The target is a ketopantoate reductase C-terminal domain-containing protein from Actinomycetota, possibly just one domain of it. The site spans several helices and nearby loops, mixing hydrophobic side chains with polar and charged ones.

Target sequence: MDSAGFGGIDSMREEQLRLMNEEINEVIRRRGDRGAAELVPGVEAVMRRYGVPEPATEGLIQWIDKAIASAETTGAG

The binder is an antibody Fv, starting from: VH: DVQLKQSGSSLVQPSQSLSVTCTVSGFSLTSYGVHWVRQSPGKGLEWLGVIWSNGSTVYNAAFISRLSITKDNSKSQVFFKMNSLQARDTAIYYCARDPSSFYFSSTLDYWGQGTSVTVSS VL: DIQVTQTPSSLSASLGGKVTITCKTSQDNLINLAWYQHKPGKGPRLLIHYASDLHPGIPSRFSGSGSGRDYSFSISNLEPEDIATYYCLQTTFPLTFGGGTKLEIK

Heavy and light chain residues carry the prefixes H: and L:, target residues have none, and numbering is sequential along each chain. Every structure, and every verdict on whether binding rises, falls or holds, is computed rather than measured. The starting design is the first lead.

Is the predicted effect of H:N54→S with H:S105→F on affinity positive, negative or null? Strongly negative. In the current lead, H:N54 only grazes P53 and H:S105 only grazes W63. The variant has no reliable modelled pose, so its contacts are unknown. Phenylalanine may be too bulky beside W63, but the two mutations cannot be separated.

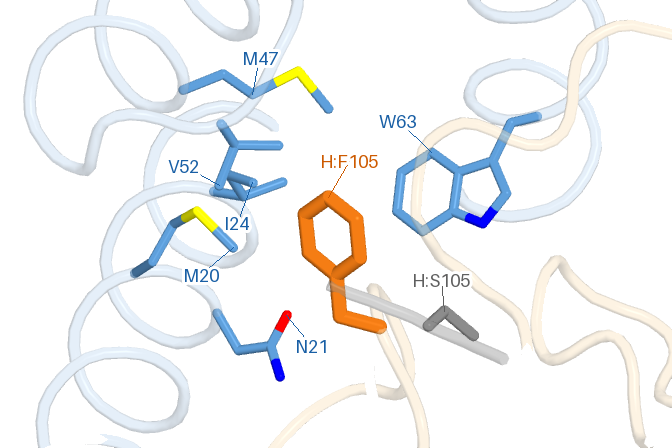
H:S105→F is shown near M20, I24 and W63, with the old side chain gray, the new one orange and target residues blue. Dashes in these pictures mark polar contacts in a single prediction; only those that persist from model to model count as bonds in the text.

Claim: the H:T57→R, L:F93→Q variant is a better predicted binder than the current lead. Agree or disagree? Disagree; it is expected to bind far worse. H:T57 in CDR-H2 hydrogen-bonds to D10, and L:F93 in CDR-L3 packs against L17. Arginine might pair with an aspartate, but no dependable pose emerges to show it, and polar glutamine is plausibly a poor partner for leucine.

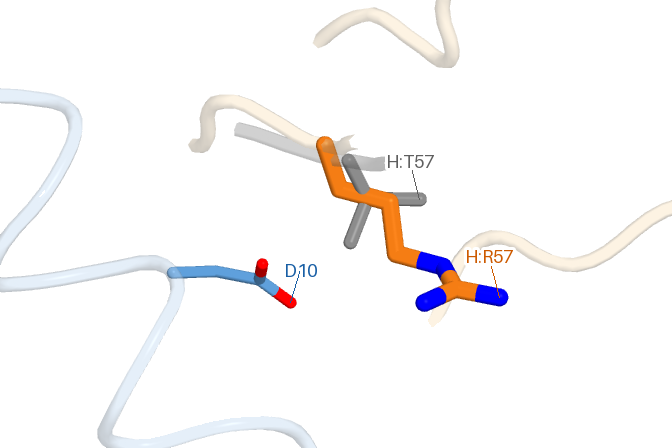
H:T57→R is shown beside D10, laid onto the earlier design's pose.

Is predicted binding preserved with H:N54→G and L:L30→I? No, it is reduced. H:N54 makes little contact, while L:L30 in CDR-L1 rests against N25. Glycine loosens a backbone and isoleucine moves a branch closer to it, so either could reshape its loop, though the variant's placement is too uncertain to tell.

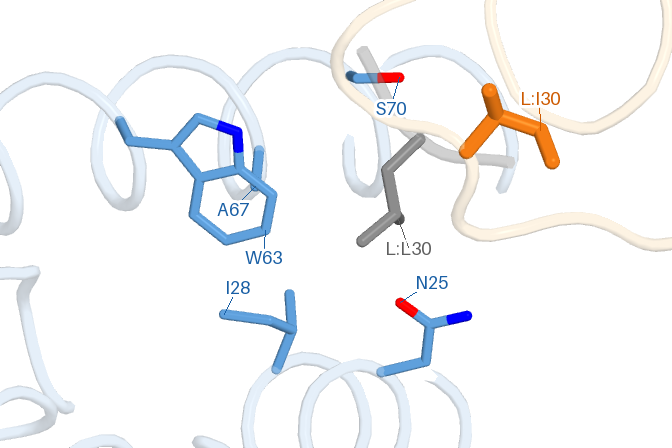
L:L30→I is shown near N25, I28 and W63, laid onto the earlier design's pose.

How should the H:F102→W, H:Y103→L variant rank against the current lead in predicted binding? Far below it. In CDR-H3, H:F102 nestles among P55, G59, L60 and W63, and H:Y103 lies against V52 and P53. The variant cannot be placed with confidence. Tryptophan may overfill the first space, and leucine may lack the reach of tyrosine.

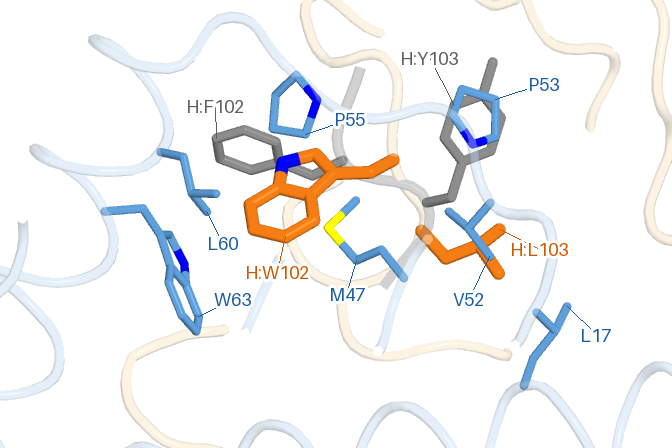
H:F102→W and H:Y103→L are shown with V52, P53, P55, L60 and W63.

Is the computed effect of H:T57→I with H:V58→T positive, negative or null? Positive, and this variant becomes the current lead. H:I57 gives up the hydrogen bond to D10 and merely brushes D10 and M12. H:T58 keeps the valine's packing on E14 and L17, and framework residue H:A61 now packs against E14. Threonine has valine's shape but adds a hydroxyl, which may suit this partly polar surface, although neither mutation can be credited alone.

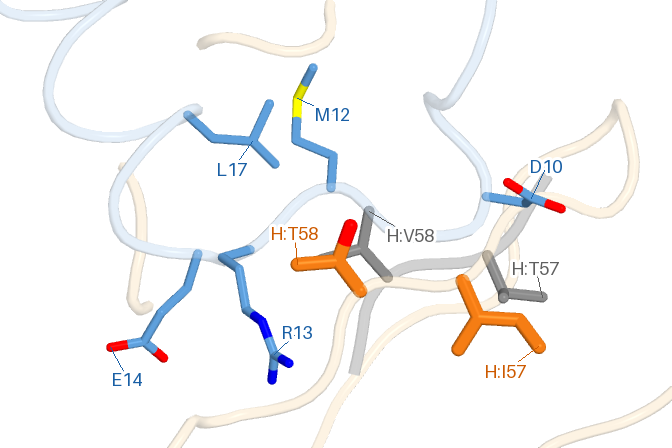
H:T57→I and H:V58→T are shown with D10, M12, E14 and L17.

Claim: L:D53→S with L:F93→M improves predicted binding. Agree or disagree? Disagree; it falls sharply, with no trustworthy pose. L:D53 in CDR-L2 forms a salt bridge with K66, which neutral serine cannot do. Methionine remains hydrophobic, but replaces the flat ring against L17 with a flexible chain. Either loss could matter.

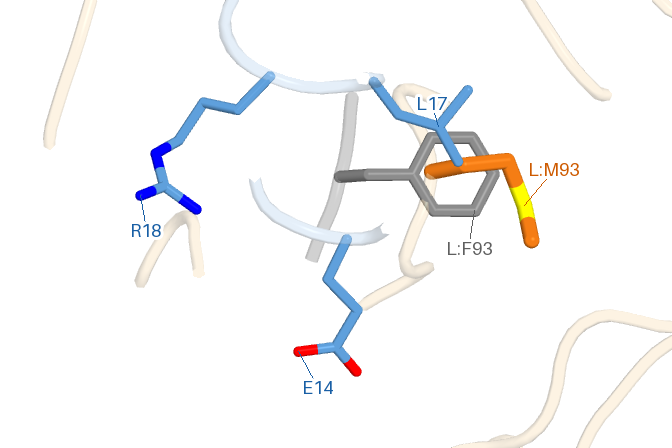
L:F93→M is shown with E14, L17 and R18.

Does modelled binding hold up with H:Y59→W and L:F93→V? No, it is greatly reduced. H:Y59 only skims E14 in the current lead, while L:F93 covers L17. The variant's contacts cannot be established. A third replacement of L:F93 faring badly suggests that the ring matters, though each came with another mutation.

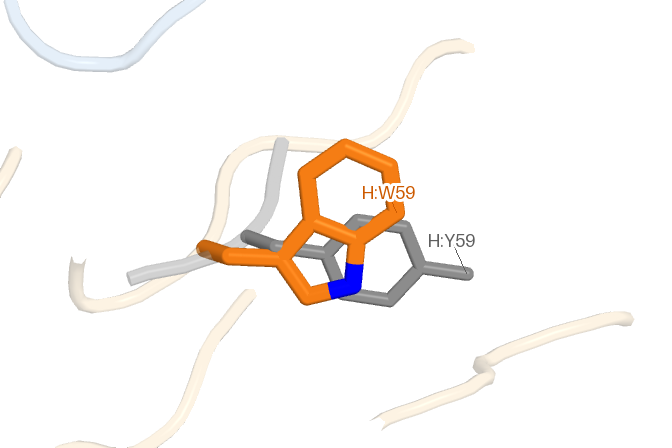
H:Y59→W is laid onto the earlier design's pose, with no target residue close enough to be drawn.

Where does the H:I57→T, H:Y103→M variant rank in predicted binding? Far below the current lead. The first mutation restores the threonine that originally bonded to D10, and the second removes the ring lying on V52 and P53. No credible pose results. Like leucine, methionine offers neither a ring nor a strongly polar tip, which may be the problem.

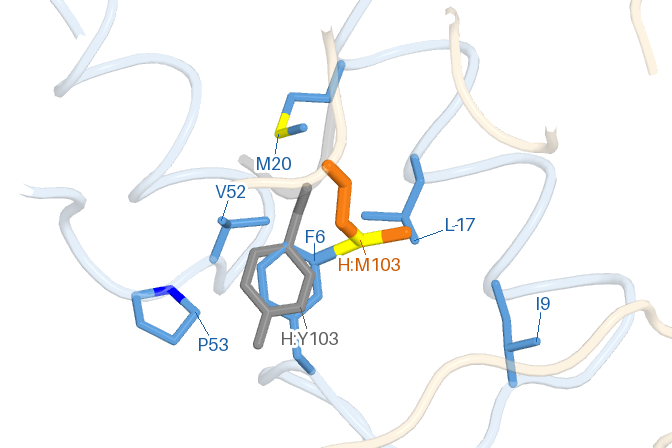
H:Y103→M is shown with M20, V52 and P53.

Is the expected effect of H:T58→A with H:F102→Y positive, negative or null? Heavily negative, and the binding geometry is left unresolved. Alanine trims the side chain that meets E14 and L17. Tyrosine adds a hydroxyl in the largely nonpolar space by P55, L60 and W63. Taken with the tryptophan variant, this hints that there is little room beyond phenylalanine.

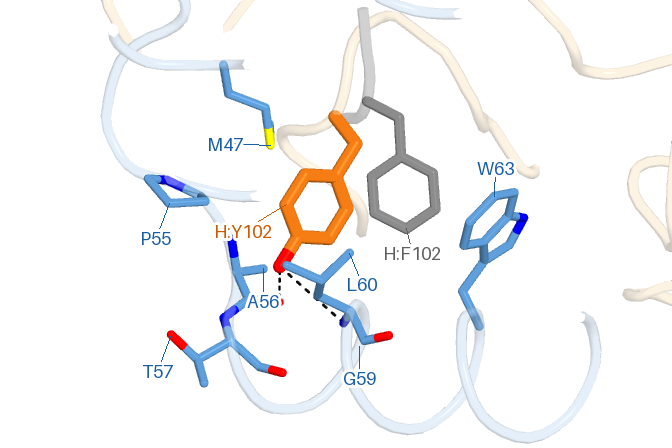
H:F102→Y is shown with M47, P55, G59, L60 and W63.

Claim: the H:T58→Y, L:P94→F variant beats the current lead in modelled binding. Agree or disagree? Disagree; it is much worse. H:T58 and L:P94 both press against E14, and H:T58 also meets L17. There is no firm pose to inspect, but two aromatic rings could crowd this helix, and losing proline may relax CDR-L3.

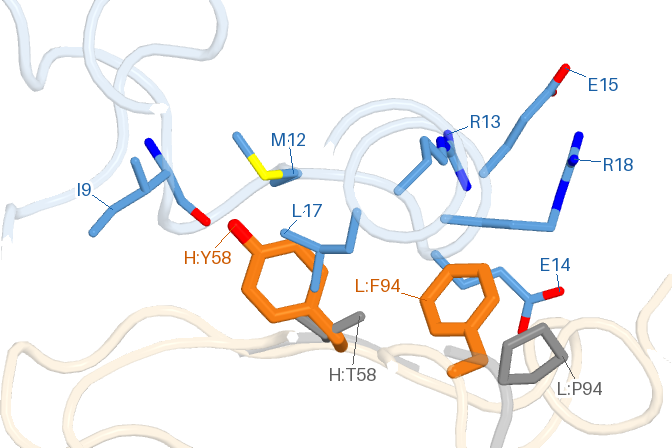
H:T58→Y and L:P94→F are shown near E14, L17 and R18, laid onto the earlier design's pose.

Is predicted binding preserved with H:S101→Q and L:I31→P? No, it drops steeply. H:Q101 grazes P55 just as serine does. L:P31 keeps the isoleucine's contacts with W63 and A67 but loses K66, and neighbouring L:L30 shifts from N25 to S70. Proline may distort CDR-L1, while glutamine brings no visible compensation.

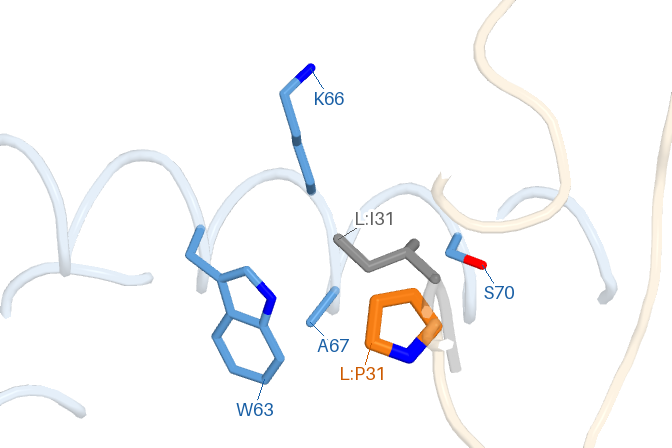
L:I31→P is shown with W63, K66, A67 and S70.

How should H:F104→D with L:T92→N rank in computed binding? Far below the current lead. H:F104 sits among N21, I24, M47, L60 and W63, and L:T92 leans on N21. The variant finds no convincing pose. Putting a short, negatively charged side chain among mostly hydrophobic neighbours is probably costly, though asparagine may share the blame.

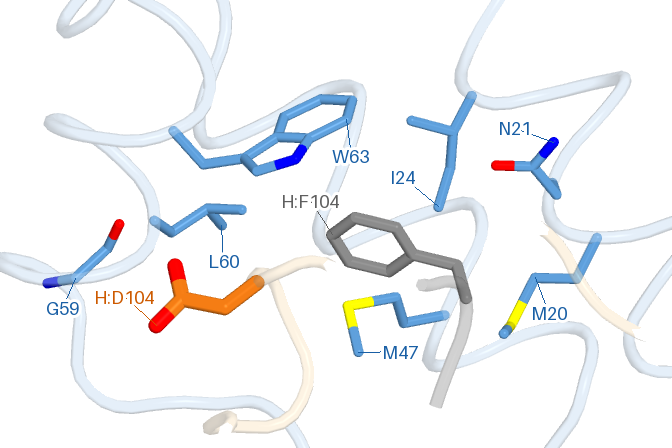
H:F104→D is shown with N21, I24, M47, L60 and W63, laid onto the earlier design's pose.

Is the predicted effect of H:S56→W with L:L30→K positive, negative or null? Strongly negative. H:S56 lightly touches I9 and D10, and L:L30 now packs against N25 and I28. With no settled pose the cause is conjectural: tryptophan may crowd the target's loop, and lysine brings a charge next to hydrophobic I28.

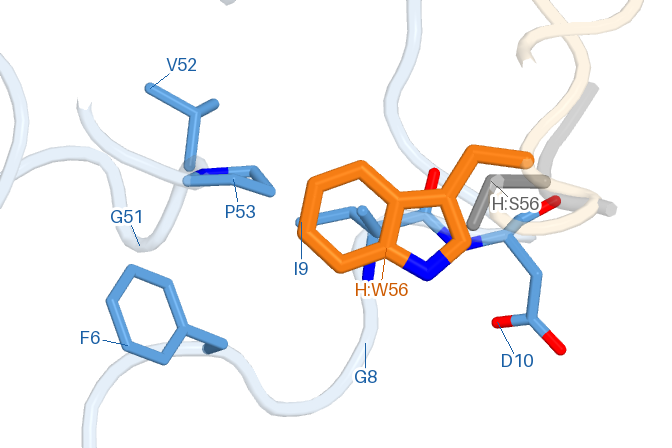
H:S56→W is shown near F6, I9 and D10, laid onto the earlier design's pose.

Claim: the H:S56→G, H:S101→P variant is the better predicted binder. Agree or disagree? Agree, and it becomes the current lead. H:G56 retains only a faint touch on D10, whereas H:P101 packs against P55, which serine only grazed. Proline offers a compact nonpolar ring that glutamine lacks and may steady CDR-H3, while glycine may ease the CDR-H2 turn. Their separate shares are unknown.

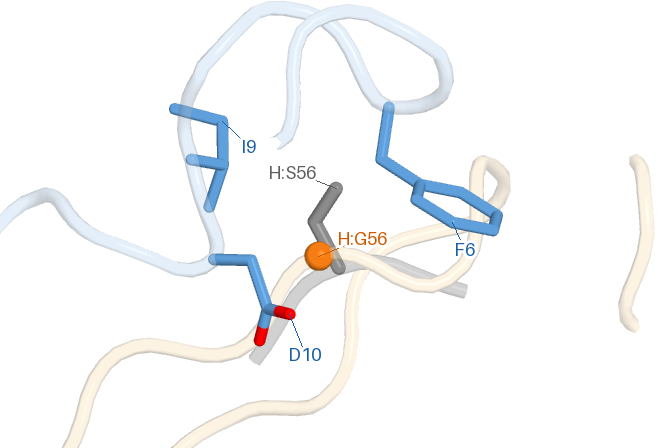
H:S56→G is shown with F6, I9 and D10.

Is computed binding maintained with H:T58→Y and H:Y59→K? No, it is much reduced, and the pose is uncertain. H:T58 packs against E14 and L17, while H:Y59 hardly reaches E14. Any attraction between lysine and that glutamate is evidently not enough. Both variants with H:Y58 fare badly, consistent with a spot that suits a compact, branched residue.

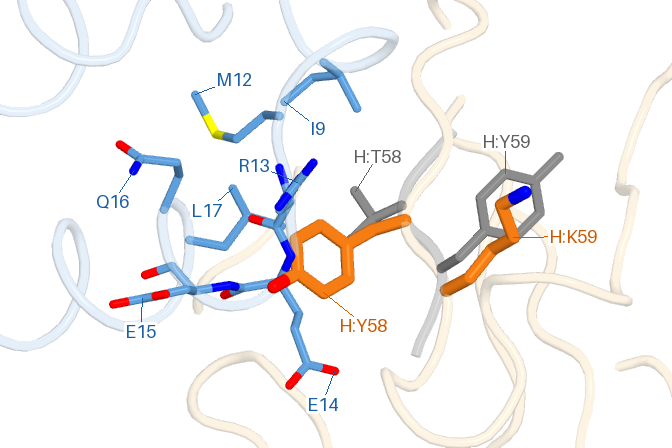
H:T58→Y and H:Y59→K are shown near M12, E14 and L17, laid onto the earlier design's pose.

How should the H:Y103→R, H:F104→H variant rank in predicted binding? Above the current lead, which it replaces. H:R103 keeps V52 and loses P53, but hydrogen-bonds to the backbone of D10 and, through its own backbone, to N21. H:H104 keeps N21, I24 and W63, gives up M47 and L60, and hydrogen-bonds to N25.

Around them, H:F102 picks up M47, H:S105 packs against W63 and H:W52 meets L17, while L:S67 loses S70. Arginine has a long polar reach that leucine and methionine lack, and histidine, unlike aspartate, keeps an aromatic ring. The pair seems to trade some nonpolar contact for well-placed hydrogen bonds.

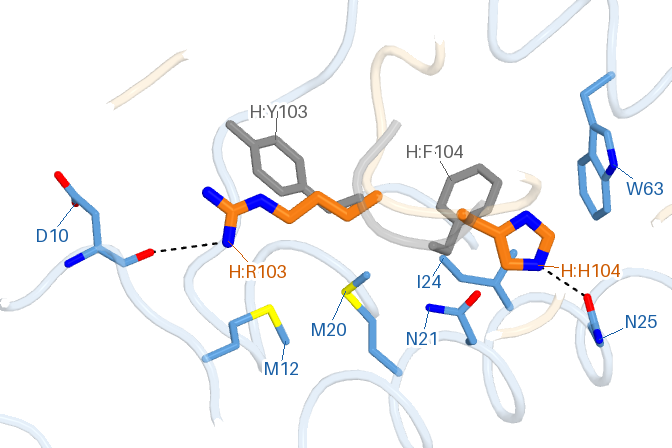
H:Y103→R and H:F104→H are shown with D10, N21, I24, N25 and W63.

Is the modelled effect of H:G56→Y with L:Y50→R positive, negative or null? Sharply negative, with no reliable pose. H:G56 sits at the edge of D10 and S11, and L:Y50 in CDR-L2 lies against W63 and K66. Tyrosine may crowd the target's loop, as suspected for tryptophan, and arginine would replace a packing ring with a positive charge beside K66.

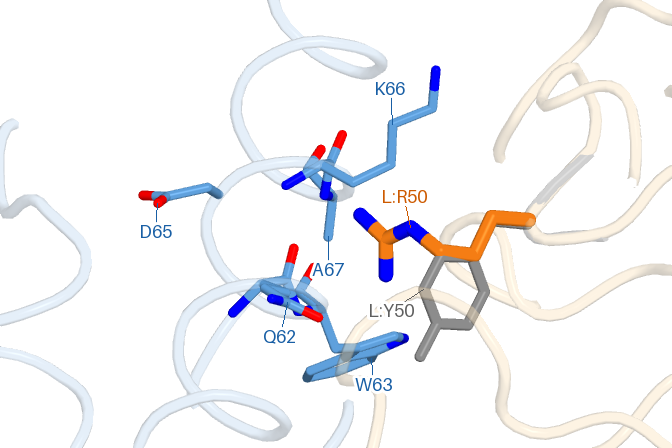
L:Y50→R is shown near W63 and K66, laid onto the earlier design's pose.

Claim: H:Y59→T with L:D28→T raises predicted affinity. Agree or disagree? Disagree; it lowers it greatly. In the current lead, H:Y59 packs against F6, and L:D28 holds R29 through packing, a backbone hydrogen bond and a salt bridge. The variant's pose is undetermined, but threonine supplies neither the ring for F6 nor the charge for R29.

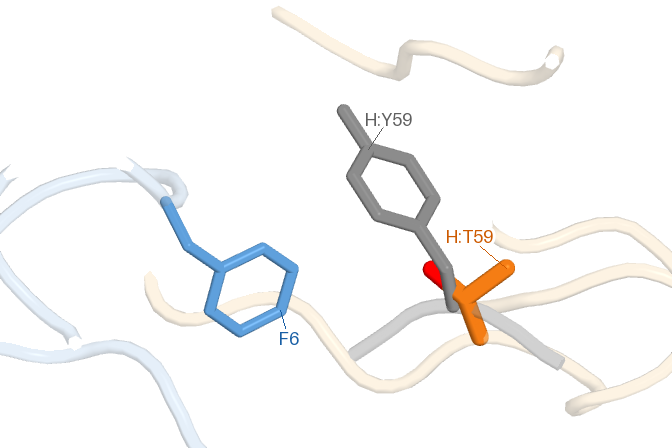
H:Y59→T is shown beside F6, laid onto the earlier design's pose.

The best design overall carries H:S56→G, H:T57→I, H:V58→T, H:S101→P, H:Y103→R and H:F104→H, with the light chain unchanged. It is predicted to bind far better than the start, and its interface is modelled with confidence.

Final sequence: VH: DVQLKQSGSSLVQPSQSLSVTCTVSGFSLTSYGVHWVRQSPGKGLEWLGVIWSNGGITYNAAFISRLSITKDNSKSQVFFKMNSLQARDTAIYYCARDPSPFRHSSTLDYWGQGTSVTVSS VL: DIQVTQTPSSLSASLGGKVTITCKTSQDNLINLAWYQHKPGKGPRLLIHYASDLHPGIPSRFSGSGSGRDYSFSISNLEPEDIATYYCLQTTFPLTFGGGTKLEIK

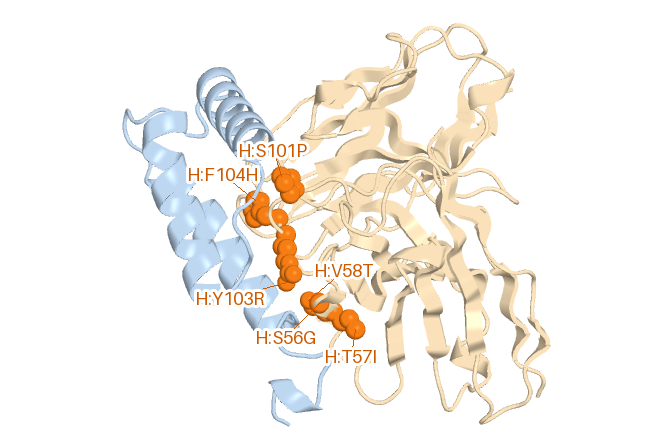
The whole final complex is shown with the target pale blue, the binder pale orange and the side chains that differ from the start as orange spheres.

What does this target want? Mutations always came in pairs, so preferences at single positions are inferences. In CDR-H3, the predictions favor proline at H:101 against P55 and G59, and phenylalanine at H:102 among I24, M47, P55, L60 and W63. They favor a long hydrogen-bond donor at H:103 to reach the D10 backbone, a polar ring at H:104 between N25 and W63, and a small residue at H:105.

In CDR-H2, they favor glycine at H:56, followed by compact, branched side chains. In the final model, H:I57 bonds through its backbone to S11 and M12, and H:T58 bonds to the M12 backbone while packing against E14 and L17. H:Y59 supplies a ring for F6.

In the light chain, they favor keeping L:D28 and L:D53 opposite R29 and K66, the hydrophobic L:L30, L:I31 and L:Y50 around W63, and L:T92, L:F93 and L:P94 along the helix from E14 to N25.

The predictions argue against bulky rings at H:56, H:58 and H:105, enlarging H:F102, an acid at H:104, proline at L:31, and positive charges at L:30 or L:50. They also discourage removing the ring of L:F93 or either salt-bridging aspartate.